Shaping a minibinder against a TusE/DsrC/DsvC family sulfur relay protein

The binder covers a mostly helical surface of its target, where aromatic side chains lie among polar, acidic and basic ones. That target is a TusE/DsrC/DsvC family sulfur relay protein from Thermanaerosceptrum fracticalcis, possibly a single domain of it, and the 65-residue minibinder meets it with two helices.

Target sequence: MAMARMDREGYLVDWSEWDEEVAQVLARDEGIEHLTEKHWLVISFIRNYYEDFQQIPSLRKICTHTGLNTLEIYRLFPSGPVRGPCRIAGLSSLSGC

Starting binder: SDEERKATIRVLFFKLNITRDQLHAAIARQKAGEDTPAVTREIQGLERERDVLREQIQALEAMEQ

Co-folded model of the target and the binder:
């Protein structure tokens, strides 16, 4: 409901403003019409991992923790298996996306 | 084995997710007005458990099989 601020590249400016509505806006920009359970599994893992370690998880770690194989993740996120969900999770190129 | 290491990491991360959610909820209760010594002890215990789980995960992730 509240408008979250995006920078000129389309990344969320303030991590604390992230919510499901922000994620859906970012997902639409990434070519995803709606976020499914599998999408949320990946996005949630990335957000939790970054909160704990201040690092973006590798594709291998994403696969290990979600139980999804690389092909499934590529299908879920058309712009890239790490970059796509990383942006939707509210992280930016400055965070290592 | 490498598969046992990966399986252990998944279990620890599952526990960490639960602990993190409990910690966030306890902090939210404290900020909403439930600022008691019991809630403070709950938060401190959860923070300690969270830190232990993080360290365990990092140690296992650093191992190369």
């Amino acid at each position: 409901m509240a408008m979250a601020r995006m920078d000129r590249e389309g990344y969320l400016v303030d991590w604390s403003e992230w919510d499901e509505e922000v994620a859906q806006v970012l997902a639409r920009d990434e070519g995803i019409e709606h976020l499914t359970e599998k999408h949320w599994l990946v996005i949630s893992f990335i957000r939790n991992y970054y909160e704990d370690f201040q690092q973006i998880p590798s594709l291998r770690k994403i696969c290990t923790h979600t139980g999804l194989n690389t092909l499934e993740i590529y299908r879920l996120f058309p712009s890239g298996p790490v970059r796509g969900p990383c942006r939707i999770a509210g992280l930016s190129s400055l965070s290592g996306c | 084995s490498d598969e046992e290491r990966k399986a252990t990491i998944r279990v620890l991360f599952f526990k960490l997710n639960i602990t993190r959610d409990q910690l966030h909820a306890a902090i939210a209760r404290q900020k909403a007005g439930e600022d008691t010594p019991a809630v403070t002890r709950e938060i401190q215990g959860l923070e300690r458990e969270r830190d232990v789980l993080r360290e365990q995960i990092q140690a296992l992730e650093a191992m190369e099989q």

Every structure and every effect on binding described here comes from computation, not from experiment. Each mutant makes one replacement in the current lead, the best design so far, and is compared with it.

Q: Binder F13, in the first helix, rests against target F45, Y49, F53 and H65. What does F13I do?

A: It is predicted to be deleterious, and F13 stays. The mutant cannot be placed reliably on the target. Isoleucine is hydrophobic but lacks the broad, flat ring that probably suits this aromatic patch.

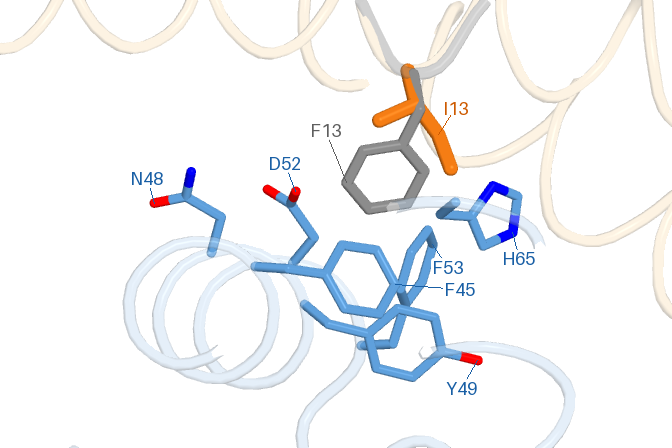
F13I beside target F45, Y49, F53 and H65, with the old side chain gray, the new one orange and target residues blue. In every panel, a dashed line is a polar contact in that particular model; the text counts only contacts that most of the models share.

Q: One turn along, binder N17 hydrogen-bonds to target N48. How does N17H fare?

A: The replacement is predicted to be harmful and is dropped. The binding arrangement becomes uncertain. Histidine can form hydrogen bonds, but its ring may fit poorly where a small amide did.

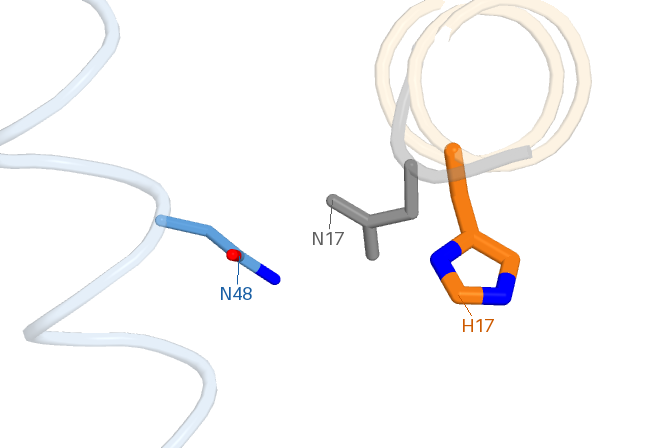
N17H near target N48.

Q: In the second helix, binder I57 lies against target F53. What follows from I57Y?

A: This is predicted to be strongly beneficial, and the mutant becomes the current lead. Y57 keeps touching F53, reaches target Y49 and H65, and hydrogen-bonds to H65. Tyrosine likely suits the site by pairing an aromatic face with a polar tip.

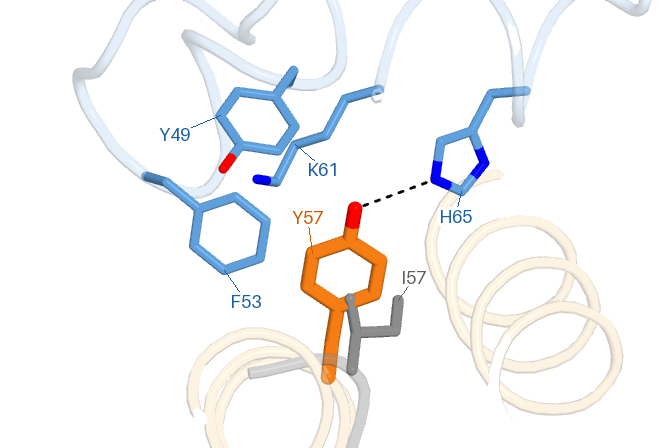
I57Y among target Y49, F53, K61 and H65.

Q: Binder H24, in the first helix, hydrogen-bonds to target E51. What about H24Y?

A: The predicted effect is neutral, so H24 remains. Tyrosine also bonds to E51, while packing shifts elsewhere along the interface. Either hydrogen-bond donor appears to serve.

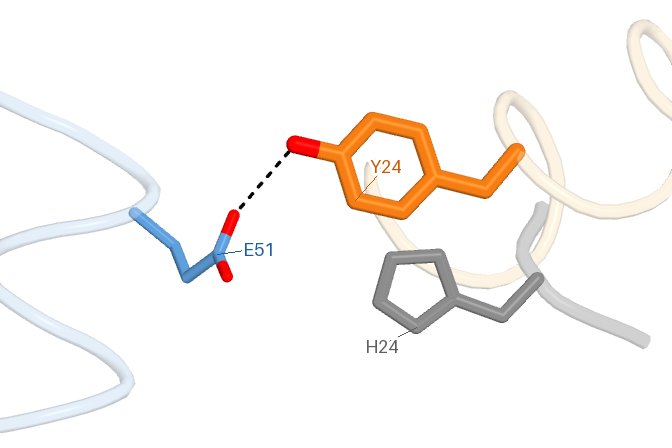
H24Y next to target E51.

Q: Binder R20, in the same helix, hydrogen-bonds to target N48, touches N48 and E51, and forms a salt bridge with D52. How does R20S compare?

A: It is predicted to be deleterious, and R20 is kept. Serine manages only a hydrogen bond to D52, and binder H24 loses its bond to E51. Arginine's reach and positive charge probably both suit this acidic stretch.

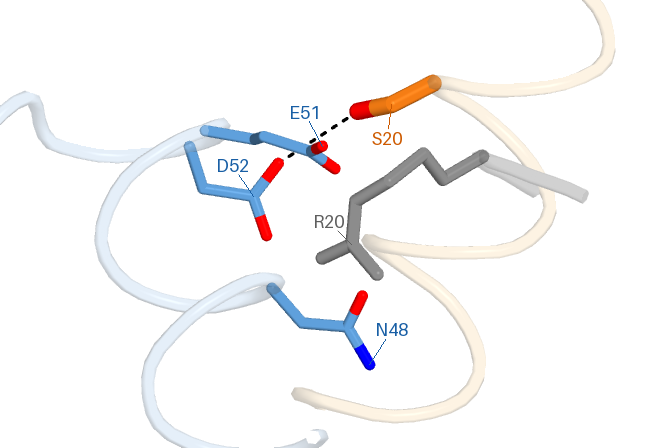
R20S with target N48, E51 and D52.

Q: Binder Y57 contacts target Y49, F53 and H65, with a hydrogen bond to H65. What happens with Y57L?

A: Leucine is predicted to be very harmful, leaving the lead unchanged. No dependable model of the complex emerges. With neither ring nor hydroxyl, leucine presumably cannot reproduce tyrosine's contacts.

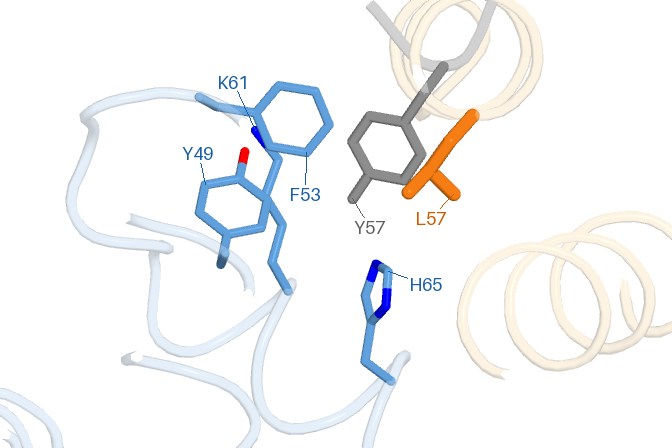
Y57L near target Y49, F53, K61 and H65.

Q: Near the end of the second helix, binder E64 forms a salt bridge with target K61. Where does E64I lead?

A: It is predicted to be harmless but brings no gain, so E64 stays. Isoleucine makes no lasting contact with the target. The salt bridge seems dispensable, as solvent-exposed ion pairs often are.

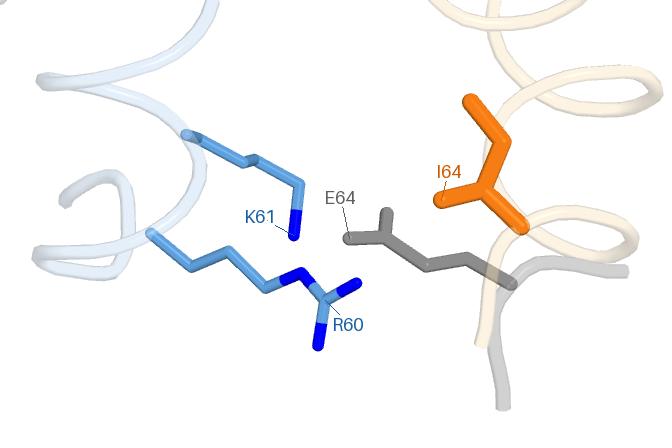
E64I beside target R60 and K61.

Q: Binder Q58, also in the second helix, leans on target F53. What does Q58R change?

A: The replacement is predicted to be helpful and joins the current lead. R58 still leans on F53 and adds a hydrogen bond to Q55, in a target loop. Its long, flexible chain may allow packing and polar contact at once.

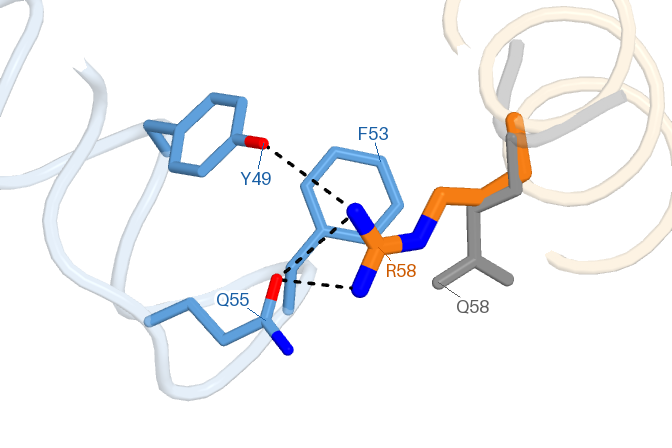
Q58R with target Y49, F53 and Q55.

Q: With R58 in place, binder Y57 still meets target Y49, F53 and H65. How does the reversion Y57I fare?

A: It is predicted to be strongly deleterious, and tyrosine is retained. I57 touches only F53, the bond to H65 is gone, and first-helix contacts shift. Together with the leucine mutant, this suggests that hydrophobicity alone is not enough here.

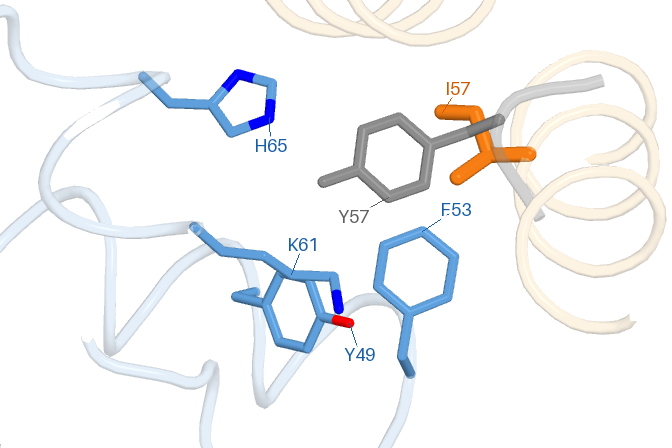
Y57I among target Y49, F53, K61 and H65.

Q: Binder R58 touches target F53 and hydrogen-bonds to Q55. What comes of R58W?

A: Tryptophan is predicted to be very harmful, so R58 stays. W58 touches F53 but makes no bond to Q55, and binder R10 and E64 lose polar contacts. Glutamine also lacked the Q55 bond, so the bulky, rigid ring may be part of the problem.

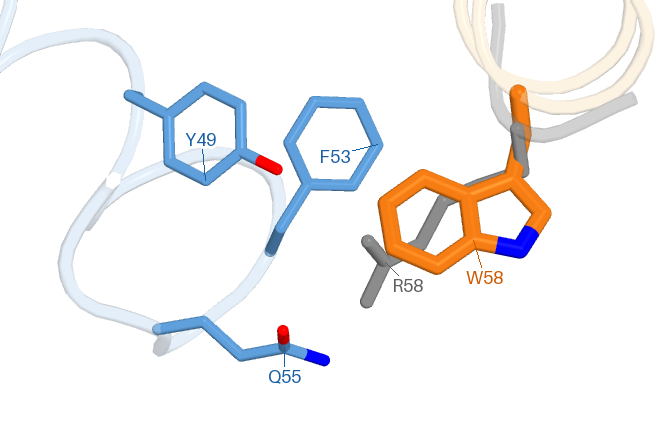
R58W near target Y49, F53 and Q55.

Q: In the current lead, binder F13 sits against target F45, N48, Y49 and H65. What does F13K do?

A: The change is predicted to be highly deleterious and is set aside. The mutant has no well-defined position on the target. Lysine removes the ring and would likely put a charge where water is scarce.

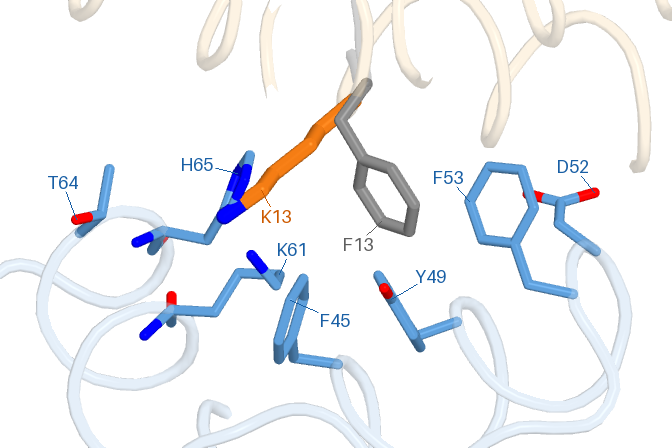
F13K overlaid on the lead's pose, with target F45, Y49, F53 and H65.

Q: Binder E61, in the second helix, hydrogen-bonds to target Y49 and both touches and forms a salt bridge with target K61. How does E61Y compare?

A: It is predicted to be very harmful, and E61 remains. Tyrosine keeps only the packing against K61, while binder R58 and E64 lose their polar links to the target. A carboxylate probably works here because it satisfies both a hydroxyl and a positive charge.

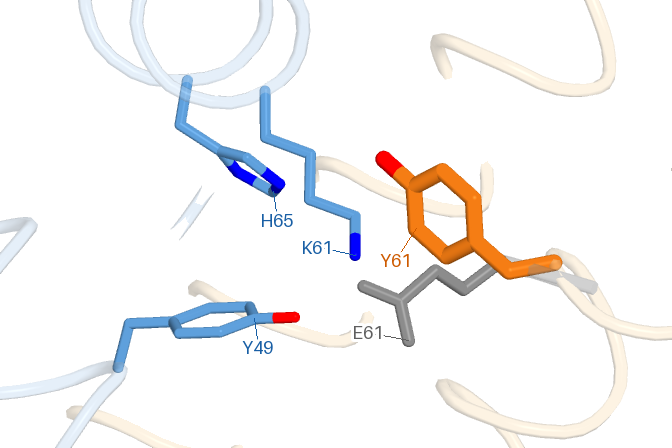
E61Y beside target Y49, K61 and H65.

Q: What if F13D puts a short acid where the binder meets target F45, N48, Y49 and H65?

A: This is predicted to be strongly deleterious, so the lead stands. The modelled placement is unreliable. Aspartate would cover little of the aromatic patch, and its charge is likely costly to bury.

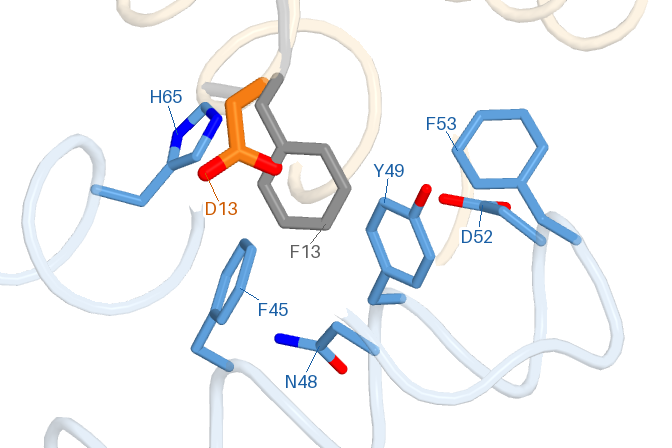
F13D overlaid on the lead's pose, with target F45, N48, Y49 and H65.

Q: Binder I9, in the first helix, only grazes target T64 and H65. What is the effect of I9N?

A: The prediction is neutral, and I9 stays. N9 just brushes H65, and binder R10 loses a hydrogen bond to the backbone of target T64. This edge position apparently tolerates a polar side chain.

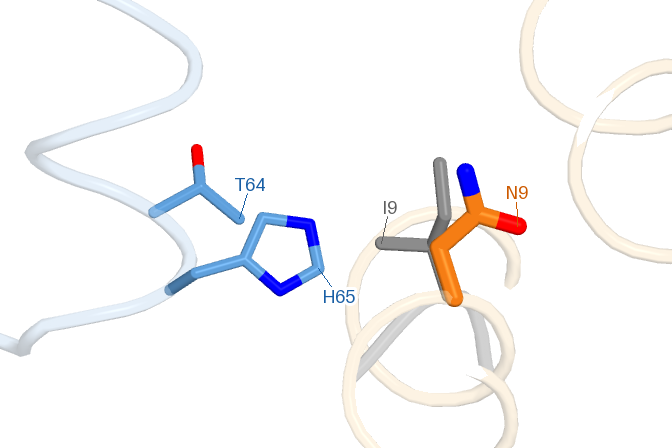
I9N near target T64 and H65.

Q: How does F13E, with its longer acid, fare at the binder position facing target F45, N48, Y49 and H65?

A: It is predicted to be very harmful and is not kept. Again the complex cannot be modelled with confidence. Neither charge, nor aliphatic isoleucine, stands in for phenylalanine, which suggests that the ring itself matters.

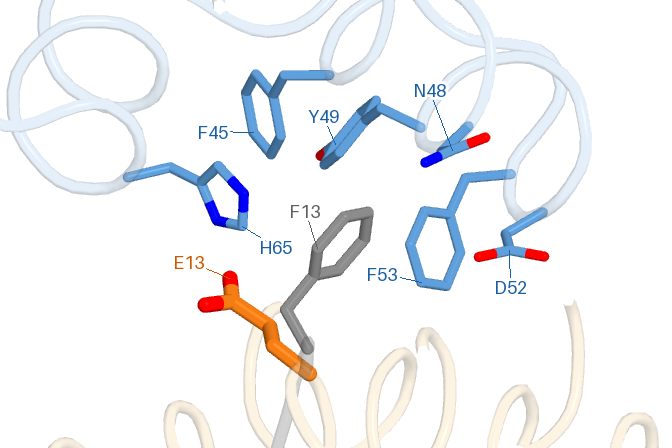
F13E among target F45, N48, Y49 and H65.

Q: Binder I9 still makes only glancing contact with target T64 and H65. What does I9L do?

A: Leucine is predicted to be beneficial, and the mutant becomes the current lead. L9 itself scarcely reaches H65, but binder K6 now touches target T64 and binder R54 hydrogen-bonds to the backbone of target E51. The contacts at position 9 do not explain the gain, though leucine's greater preference for helices may contribute.

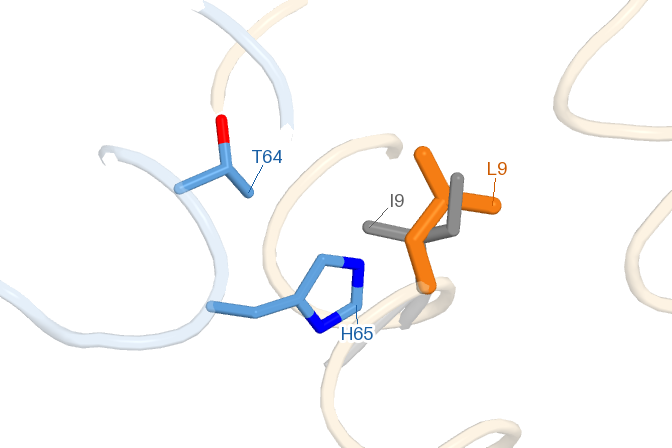
I9L near target T64 and H65.

Q: With L9 present, binder E61 still bonds to target Y49 and pairs with target K61. What does E61Y do in this setting?

A: Once more it is predicted to be strongly deleterious, and E61 is kept. Y61 merely rests against K61, without the hydrogen bond or salt bridge. The repeat supports the inference that this site favors an acid over a ring.

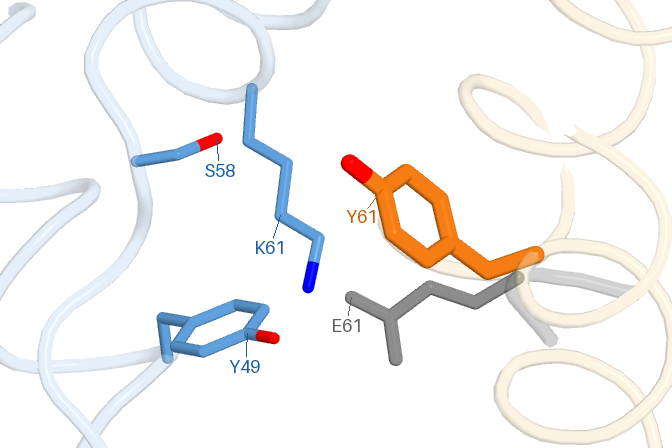
E61Y with target Y49, S58 and K61.

The best design overall carries I9L, I57Y and Q58R. It is predicted to bind far better than the start, and its interface is modelled with confidence.

Final binder: SDEERKATLRVLFFKLNITRDQLHAAIARQKAGEDTPAVTREIQGLERERDVLREQYRALEAMEQ

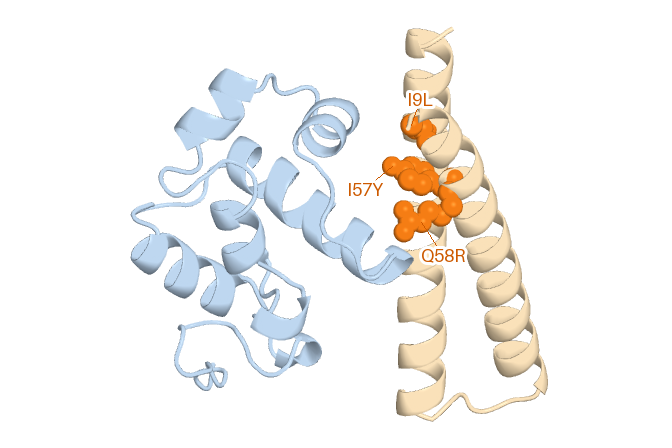
The final complex, with the target pale blue, the binder pale orange and the side chains that differ from the start as orange spheres.

For this target, the predictions favor two aromatic anchors on the binder: phenylalanine at 13, against target F45, Y49 and H65, and tyrosine at 57, against target Y49 and F53 with a hydrogen bond to H65. Around them they favor matched polar groups, namely a small amide at 17 for target N48, arginine at 20 for target E51 and D52, and glutamate at 61 for target Y49 and K61. Arginine is preferred at 58, beside target F53, although its bond to Q55 is absent from the final model. Binder R54 also pairs with target D52 but was never varied.

The edges look more forgiving, with histidine or tyrosine acceptable at 24, the charge at 64 optional, and leucine the best residue tried at 9. The predictions argue against aliphatic side chains at either anchor, charge at 13, serine at 20, and the rings tried at 17, 58 and 61.